A binder for this site on a PEGA domain-containing protein from a Gemmatimonadota bacterium has to cover exposed leucine, phenylalanine and proline side chains while accommodating the arginines and aspartates beside them. Covering a charge or a polar loop backbone is costly unless the binder supplies a partner.

Target sequence: MLGGPSRVASRAGGARSDSASGPSRPAIRSGAPAPRRAGPPAGRLRLLTTPPDAEIVIDSRRVGVGSAFDLGIVPGPRHLEVRARGYETFDTTVVIEPGSTLSLGRVTLRSRGSR

Starting binder, a 65-residue minibinder: QISEEELKEMEEFMEELFEVYKEEMKKSGFSSERIKRLKRENLKGFPKFEKEAEKKFEKLFKKIA

Co-folded model of the target and the binder:
């Protein structure tokens, strides 16, 4: 009976399957699926920054600078930062929908010190 | 393949991006080094349209220079 430690993992029963089950069960309702496309389609992000040197950061990963026209992002809630030296950081949560483009327009940073 | 609609959207986006560049140039100017860096970094935001965006960047920067 080797049981002791192996039972510890079973009591945390929720988060793992819940996060995986959001978009899909294996596509049983697709009428004419394209089998070459596995998994849910990425969302896309579209925005411009002012200043044009600002870093665009998603979930602590730098994904671009100055612009994103069709940048692919994993669907779901994402932490967006836009930051530049000398400017206040823009910081928000956005929800990325699969197969859709989220357009934020112009993200204008406010200069620190305002002078 | 890039659709005509997608290409039009990309071009309109690039025109607005260019207005941002003009505003920034008036405020602080652009060195040739900064221009090269900005082009390189902003192209990363166009992964599907990289060739088309690069051509547009070259055209627009010629008009500014």
């Amino acid at each position: 009976m080797l049981g002791g430690p192996s039972r510890v993992a079973s009591r945390a029963g929720g988060a793992r399957s819940d996060s995986a089950s959001g978009p899909s069960r294996p596509a049983i309702r697709s009428g004419a699926p394209a089998p070459r496309r596995a998994g849910p389609p990425a969302g896309r992000l579209r925005l411009l920054t002012t200043p044009p040197d600002a870093e665009i950061v998603i979930d602590s990963r730098r994904v671009g600078v100055g612009s994103a026209f069709d940048l692919g992002i994993v669907p779901g809630p994402r932490h967006l930062e836009v930051r530049a030296r000398g400017y206040e950081t823009f910081d928000t949560t956005v929800v990325i929908e699969p197969g859709s483009t989220l357009s934020l327009g112009r993200v204008t940073l406010r200069s620190r010190g305002s002078r | 393949q890039i659709s005509e609609e997608e290409l039009k959207e990309m071009e309109e986006f690039m025109e607005e991006l260019f207005e941002v560049y003009k505003e920034e140039m008036k405020k602080s100017g652009f060195s040739s080094e900064r221009i090269k860096r900005l082009k390189r970094e902003n192209l990363k935001g166009f992964p599907k349209f990289e060739k088309e965006a690069e051509k547009k960047f070259e055209k627009l920067f010629k008009k500014i220079a």

The binder's first helix lies across target Leu48 and Phe69. Its second helix and the following loop run along target Val65 to Leu71. All structures and binding effects here are computed, not measured. Each trial modifies the working design, the best so far.

## Trial 1

Glu41Phe, Pro47Lys and Phe49Tyr are predicted to destabilize the complex strongly. The original residues rest on target Val65, Asp70/Leu71 and Phe69/Asp70, respectively. No reliable pose emerges, so the cause is unresolved, and the starting binder remains the working design.

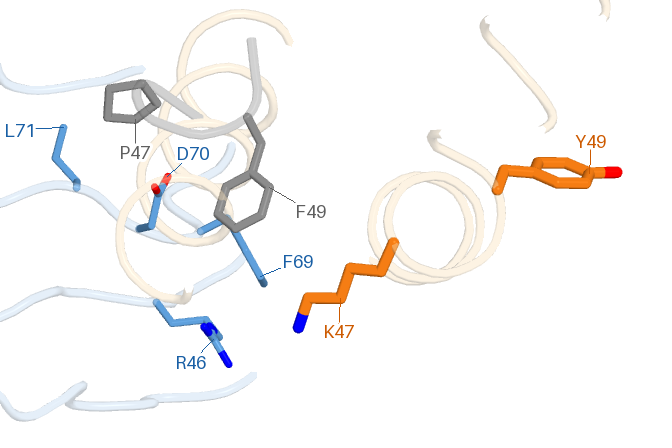
Phe49Tyr and Pro47Lys overlaid on the earlier pose near target Phe69, Asp70 and Leu71, with old side chains gray, new ones orange and target residues blue. Dashes in these pictures mark polar contacts in a single prediction; some don't hold up in repeat predictions, and the text doesn't count them.

## Trial 2

With Phe13Tyr, Val20Pro and Glu24Gly, the prediction is severe destabilization, without a dependable pose. Binder Phe13 normally sits among target Arg46 to Leu48 and Ser67 to Phe69, where a hydroxyl may be hard to bury. Proline and glycine could also disrupt the first helix.

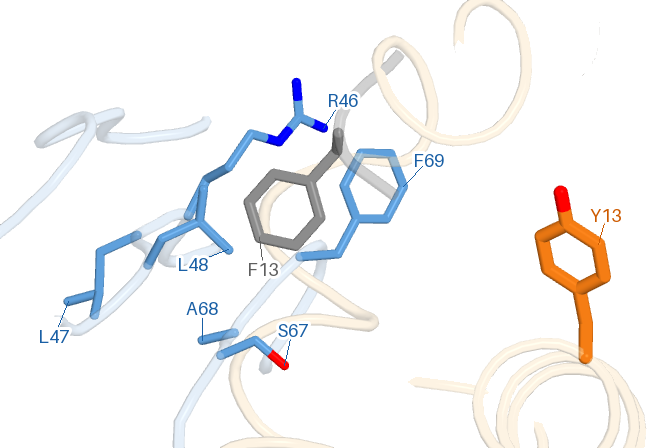
Phe13Tyr overlaid on the earlier pose beside target Leu48 and Phe69.

## Trial 3

Leu38Tyr and Phe49Lys are predicted to destabilize the complex greatly, leaving its geometry uncertain. Tyrosine may crowd the second helix against target Pro52 and Asp53, while lysine puts a charge where a ring covered target Phe69.

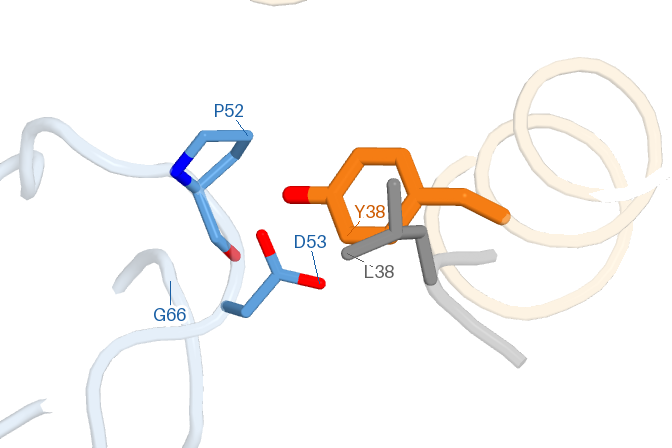
Leu38Tyr overlaid on the earlier pose near target Pro52 and Asp53.

## Trial 4

Glu16Asp, Glu19Phe and Lys48Tyr give a predicted destabilization. The shorter Asp16 hardly reaches target Leu48, and Phe19 stays peripheral. Tyr48 lies against target Arg44 and Asp70, but backbone hydrogen bonds from binder positions 45 and 48 to that aspartate disappear, possibly loosening the loop.

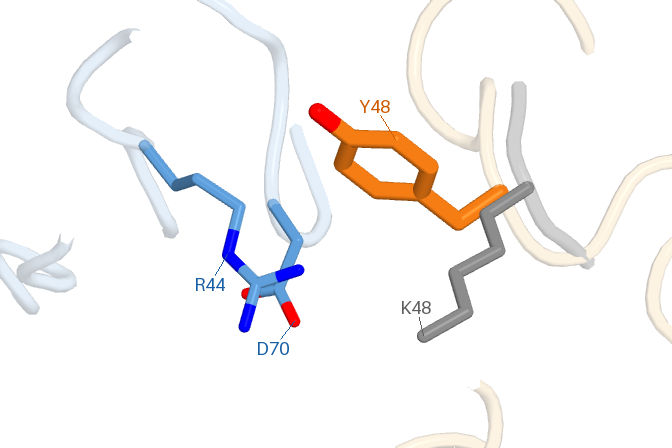
Lys48Tyr with target Arg44 and Asp70.

## Trial 5

Lys36Arg and Asn42His are predicted to stabilize the complex. Position 36 has no steady contact with either side chain. His42, on the second helix, keeps hydrogen bonding to target Ser67 and also reaches target Pro52, touching it and bonding to its backbone. A polar ring bridging both target loops is the likelier explanation. Both replacements enter the working design.

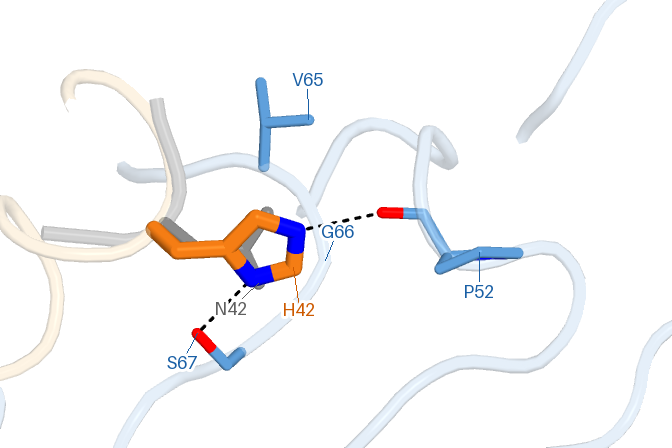
Asn42His among target Pro52, Gly66 and Ser67.

## Trial 6

Predicted stability falls with Glu41Leu, His42Asn and Gly45Asn. Leu41 still covers target Val65 but forfeits a salt bridge to target Arg62, and Asn42 has no lasting contact. Asn45 bonds to target Val65 and Ser67 in place of glycine's backbone pairing with target Phe69 and Asp70. A side chain here may prevent that close approach.

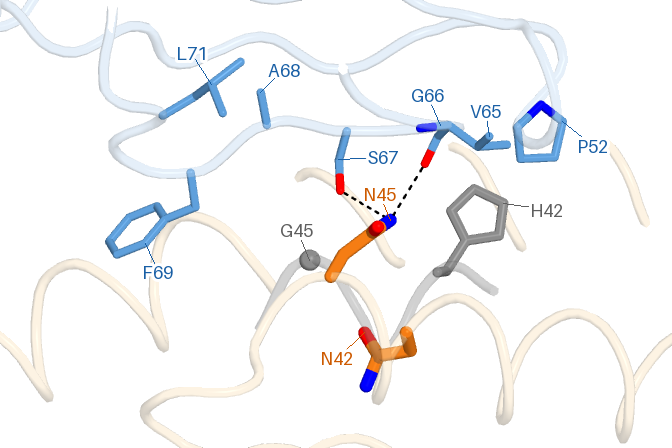
Gly45Asn and His42Asn beside target Val65, Ser67 and Phe69.

## Trial 7

Phe30Met, His42Asn and Lys48Arg are predicted to destabilize the complex. Arg48 gains a salt bridge to target Asp70, but Met30 and Asn42 both let go of target Pro52, and binder Glu41 loses target Arg62. These losses may outweigh the new ion pair.

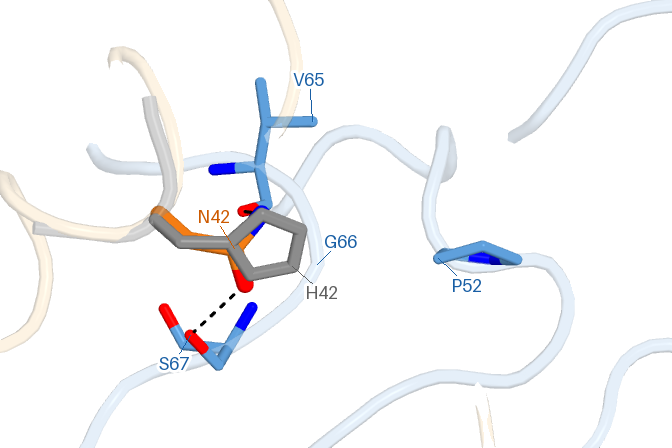
His42Asn near target Pro52, Val65 and Ser67.

## Trial 8

Gln1Tyr, Glu6Lys and Val20Tyr bring a large predicted destabilization. Tyr1 stays off the interface. Lys6 pairs with target Asp70 but approaches the like charge of target Arg46, and bulky Tyr20 trades target Arg106 for Pro51. Binder Gly45, Pro47 and Lys48 all lose contacts with target Asp70, suggesting a shifted fit.

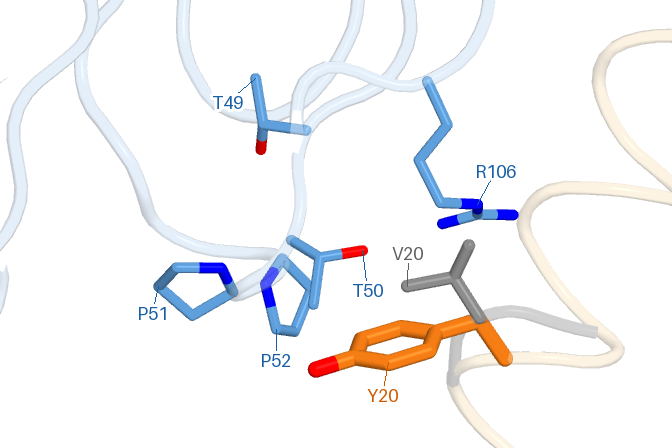
Val20Tyr near target Thr50, Pro51, Pro52 and Arg106.

## Trial 9

Glu6Val, Glu23Gln and His42Asp are predicted to destabilize the complex sharply, and no credible pose results. Glu6 only grazed the target, while Glu23 paired with target Arg106. Aspartate at 42 would put a negative charge near backbone carbonyls, a plausible but untested cause.

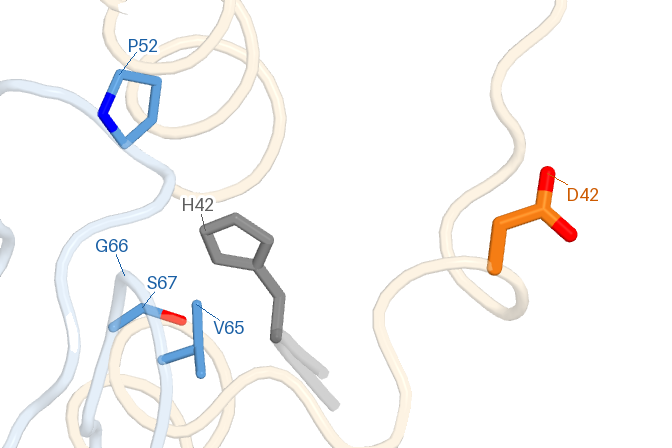
His42Asp overlaid on the earlier pose near target Pro52 and Ser67.

## Trial 10

For Ile35Leu, His42Asn and Phe49Tyr, the computed destabilization is large. Leu35 makes no steady contact, Asn42 still hydrogen bonds to target Pro52 and Ser67, and Tyr49 keeps phenylalanine's partners. Packing on target Pro52 by binder positions 30 and 42 goes, as does the bridge from binder Glu16 to target Arg106. These changes explain the size of the drop only partly.

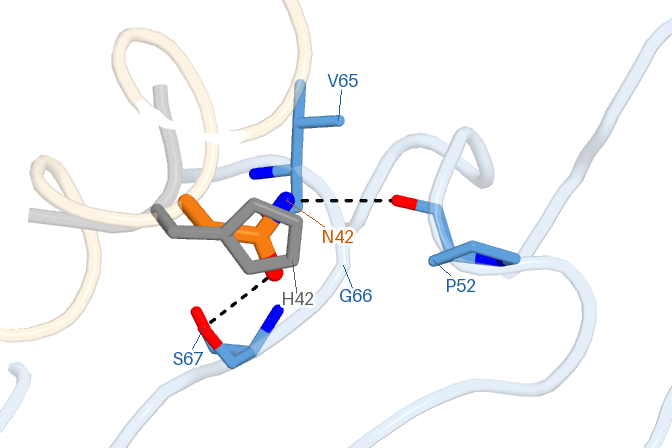
His42Asn with target Pro52, Gly66 and Ser67.

## Trial 11

Glu23Ile, Pro47Asp and Phe49Leu are predicted to destabilize the complex severely, with no trustworthy pose. Isoleucine cannot pair with target Arg106, and Asp47 would bring a like charge toward target Asp70. Leucine's effect beside target Phe69 cannot be separated from these.

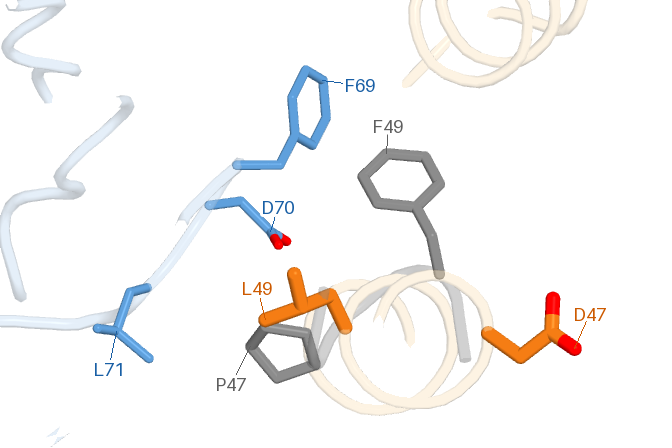
Phe49Leu and Pro47Asp overlaid on the earlier pose near target Phe69, Asp70 and Leu71.

## Trial 12

Gln1Gly, Phe30Met and Lys48Arg yield a predicted stabilization. Gly1 makes no steady contact, and Met30 holds on to target Pro52. Arg48 adds packing and a salt bridge at target Asp70, despite the like charge of nearby target Arg44. Trial 7 shared Met30 and Arg48, so the contrast suggests that keeping His42 matters, although position 1 also differs. All three replacements are carried forward.

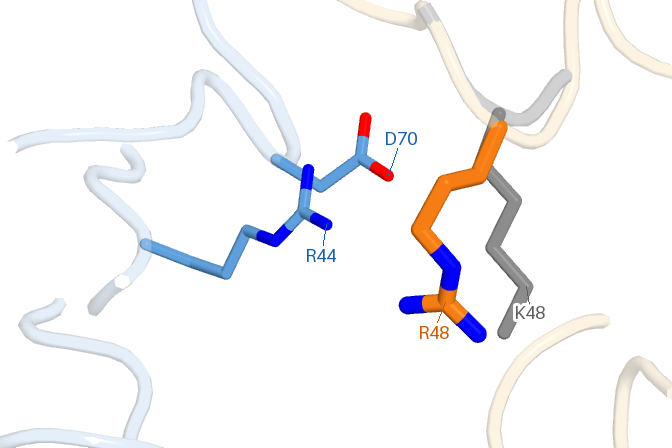
Lys48Arg with target Arg44 and Asp70.

## Trial 13

Leu17Phe, Glu23Arg and Arg48Gln are predicted to destabilize the complex substantially. In the first helix, Phe17 leaves target Leu48 for Pro52 and Gly66, perhaps displacing binder His42, which stops packing on that proline. The charge reversal at 23 removes a salt bridge to target Arg106, and neutral Gln48 loses the one to target Asp70.

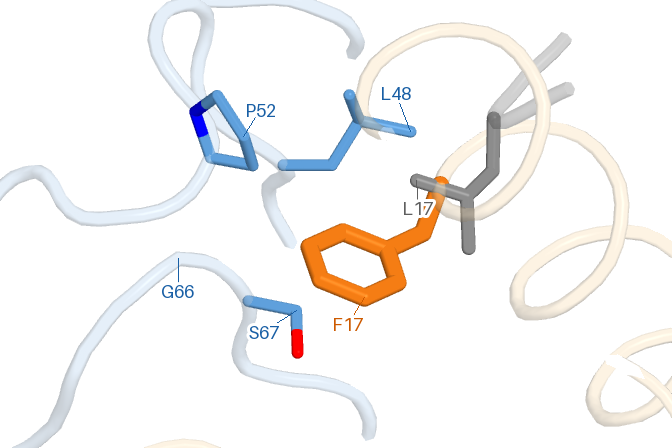
Leu17Phe among target Leu48, Pro52 and Gly66.

## Trial 14

A steep fall in predicted stability follows Glu16Gln, Leu38Ala and Phe46Tyr. Gln16 loses the bridge to target Arg106, and small Ala38 no longer reaches target Asp53. Tyr46 stays on target Phe69 and adds a hydrogen bond to target Ser67, but binder His42 moves from target Pro52 toward Val65. The extra bond apparently cannot compensate.

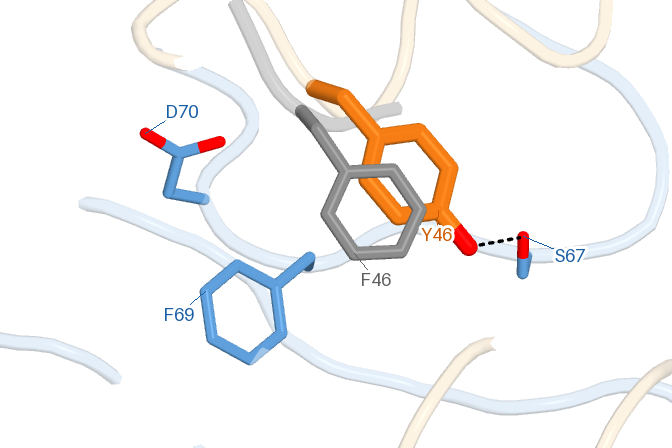
Phe46Tyr beside target Ser67 and Phe69.

## Trial 15

Met10Trp, Val20Ala and Phe49Trp are predicted to destabilize the complex strongly. Both tryptophans touch target Phe69 without finding new partners, and Trp49 loses target Asp70. Ala20 only brushes target Arg106, whose bridge to binder Glu16 also breaks. Too much bulk in one place and too little in another may spoil the fit.

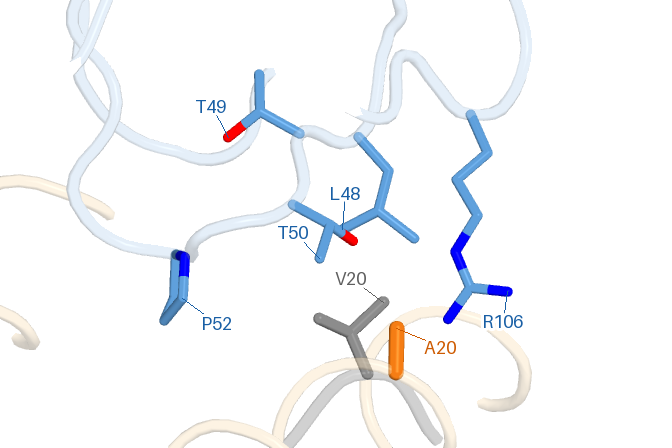
Val20Ala near target Leu48, Thr50 and Arg106.

## Trial 16

With Leu17Ile, Glu24Met and His42Ala, the modelled complex is greatly destabilized. Ile17 and Met24 retain their contacts with target Leu48 and Pro52, respectively. Ala42 offers only a backbone bond to target Ser67, and binder Met30 also leaves target Pro52. Losing the histidine's bridge between the loops is the clearest suspect.

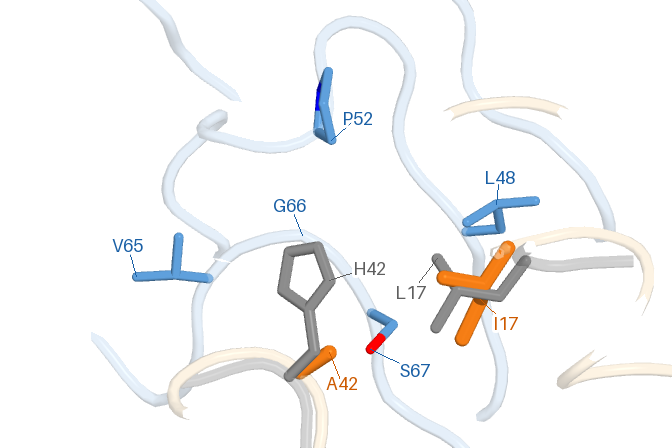
His42Ala and Leu17Ile near target Leu48, Pro52 and Ser67.

## Trial 17

Glu24Ser, Ile35Leu and Phe61Trp are predicted to stabilize the complex. Ser24 keeps contact with target Pro52 while removing an acid from the vicinity of target Asp53, and Leu35 now packs on that proline too. Trp61, in the third helix, stays off the target. Fuller coverage of the proline may help, although Leu35 made no such contact in trial 10. All three join the working design.

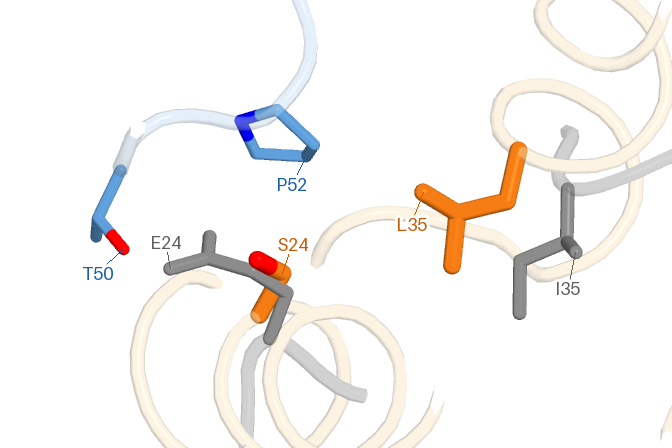
Glu24Ser and Ile35Leu near target Thr50 and Pro52.

## Trial 18

The prediction for Glu15Lys, His42Asn and Pro47Gly is destabilization. Lys15 does not engage the target. Asn42 hydrogen bonds to the target backbone but lacks the ring's packing, and binder Leu35 leaves target Pro52. Gly47 gives up target Leu71, scarcely meets Asp70 and probably makes the binder loop more flexible.

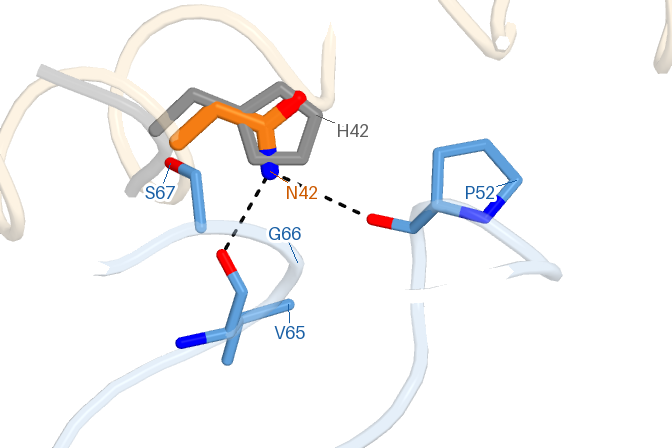
His42Asn beside target Pro52, Val65 and Ser67.

## Trial 19

Glu19Met, Glu23Gln and Phe49Val are predicted to leave stability essentially unchanged. Met19 remains peripheral, Gln23 substitutes a hydrogen bond for the salt bridge to target Arg106, and Val49 keeps target Phe69 while losing Asp70. In this combination, neither the charge at 23 nor the ring at 49 seems essential. The replacements are not kept.

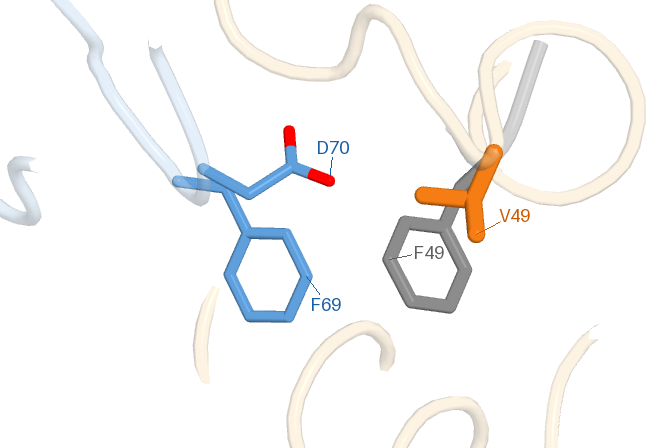
Phe49Val with target Phe69 and Asp70.

## The resulting design

The best design is that of trial 17, with Gln1Gly, Glu24Ser, Phe30Met, Ile35Leu, Lys36Arg, Asn42His, Lys48Arg and Phe61Trp. Its complex is predicted to be far more stable than the starting one, with a confidently modelled interface.

Final sequence: GISEEELKEMEEFMEELFEVYKESMKKSGMSSERLRRLKREHLKGFPRFEKEAEKKFEKLWKKIA

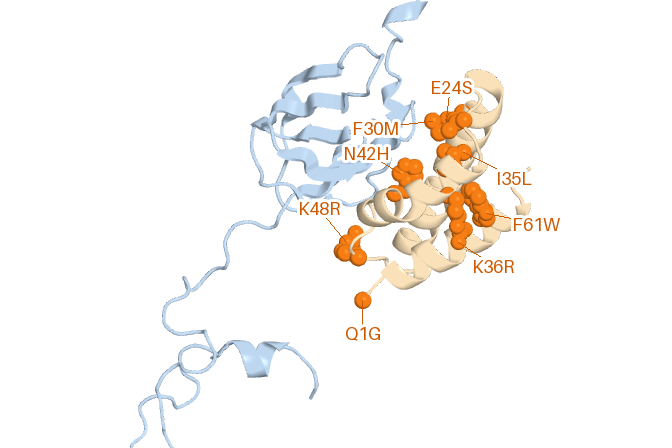
The whole final complex, with the target pale blue, the binder pale orange and side chains that differ from the start as orange spheres.

## What this target wants

Every trial combines replacements, so individual preferences are inferences. The predictions favor nonpolar coverage of target Leu48 by binder Phe13 and Leu17, and of target Phe69 by Met10, Phe13, Phe46 and a hydrophobic residue at 49. Around target Pro52, they favor binder Ser24, Met30 and Leu35, with His42 combining packing and hydrogen bonding across to target Ser67. Binder Gly45 allows backbone pairing, and Pro47 covers target Asp70 and Leu71.

At the rim, the favored design matches charges: binder Glu9 with target Arg46, Glu16 and Glu23 with target Arg106, Arg34 with target Asp53, Glu41 with target Arg62, and Arg48 with target Asp70. Glutamine appears tolerable at 23.

The predictions argue against replacing His42, Gly45 or Pro47, straying far from valine's size at 20, adding larger rings around target Phe69, or reversing the charges that face the target's arginines.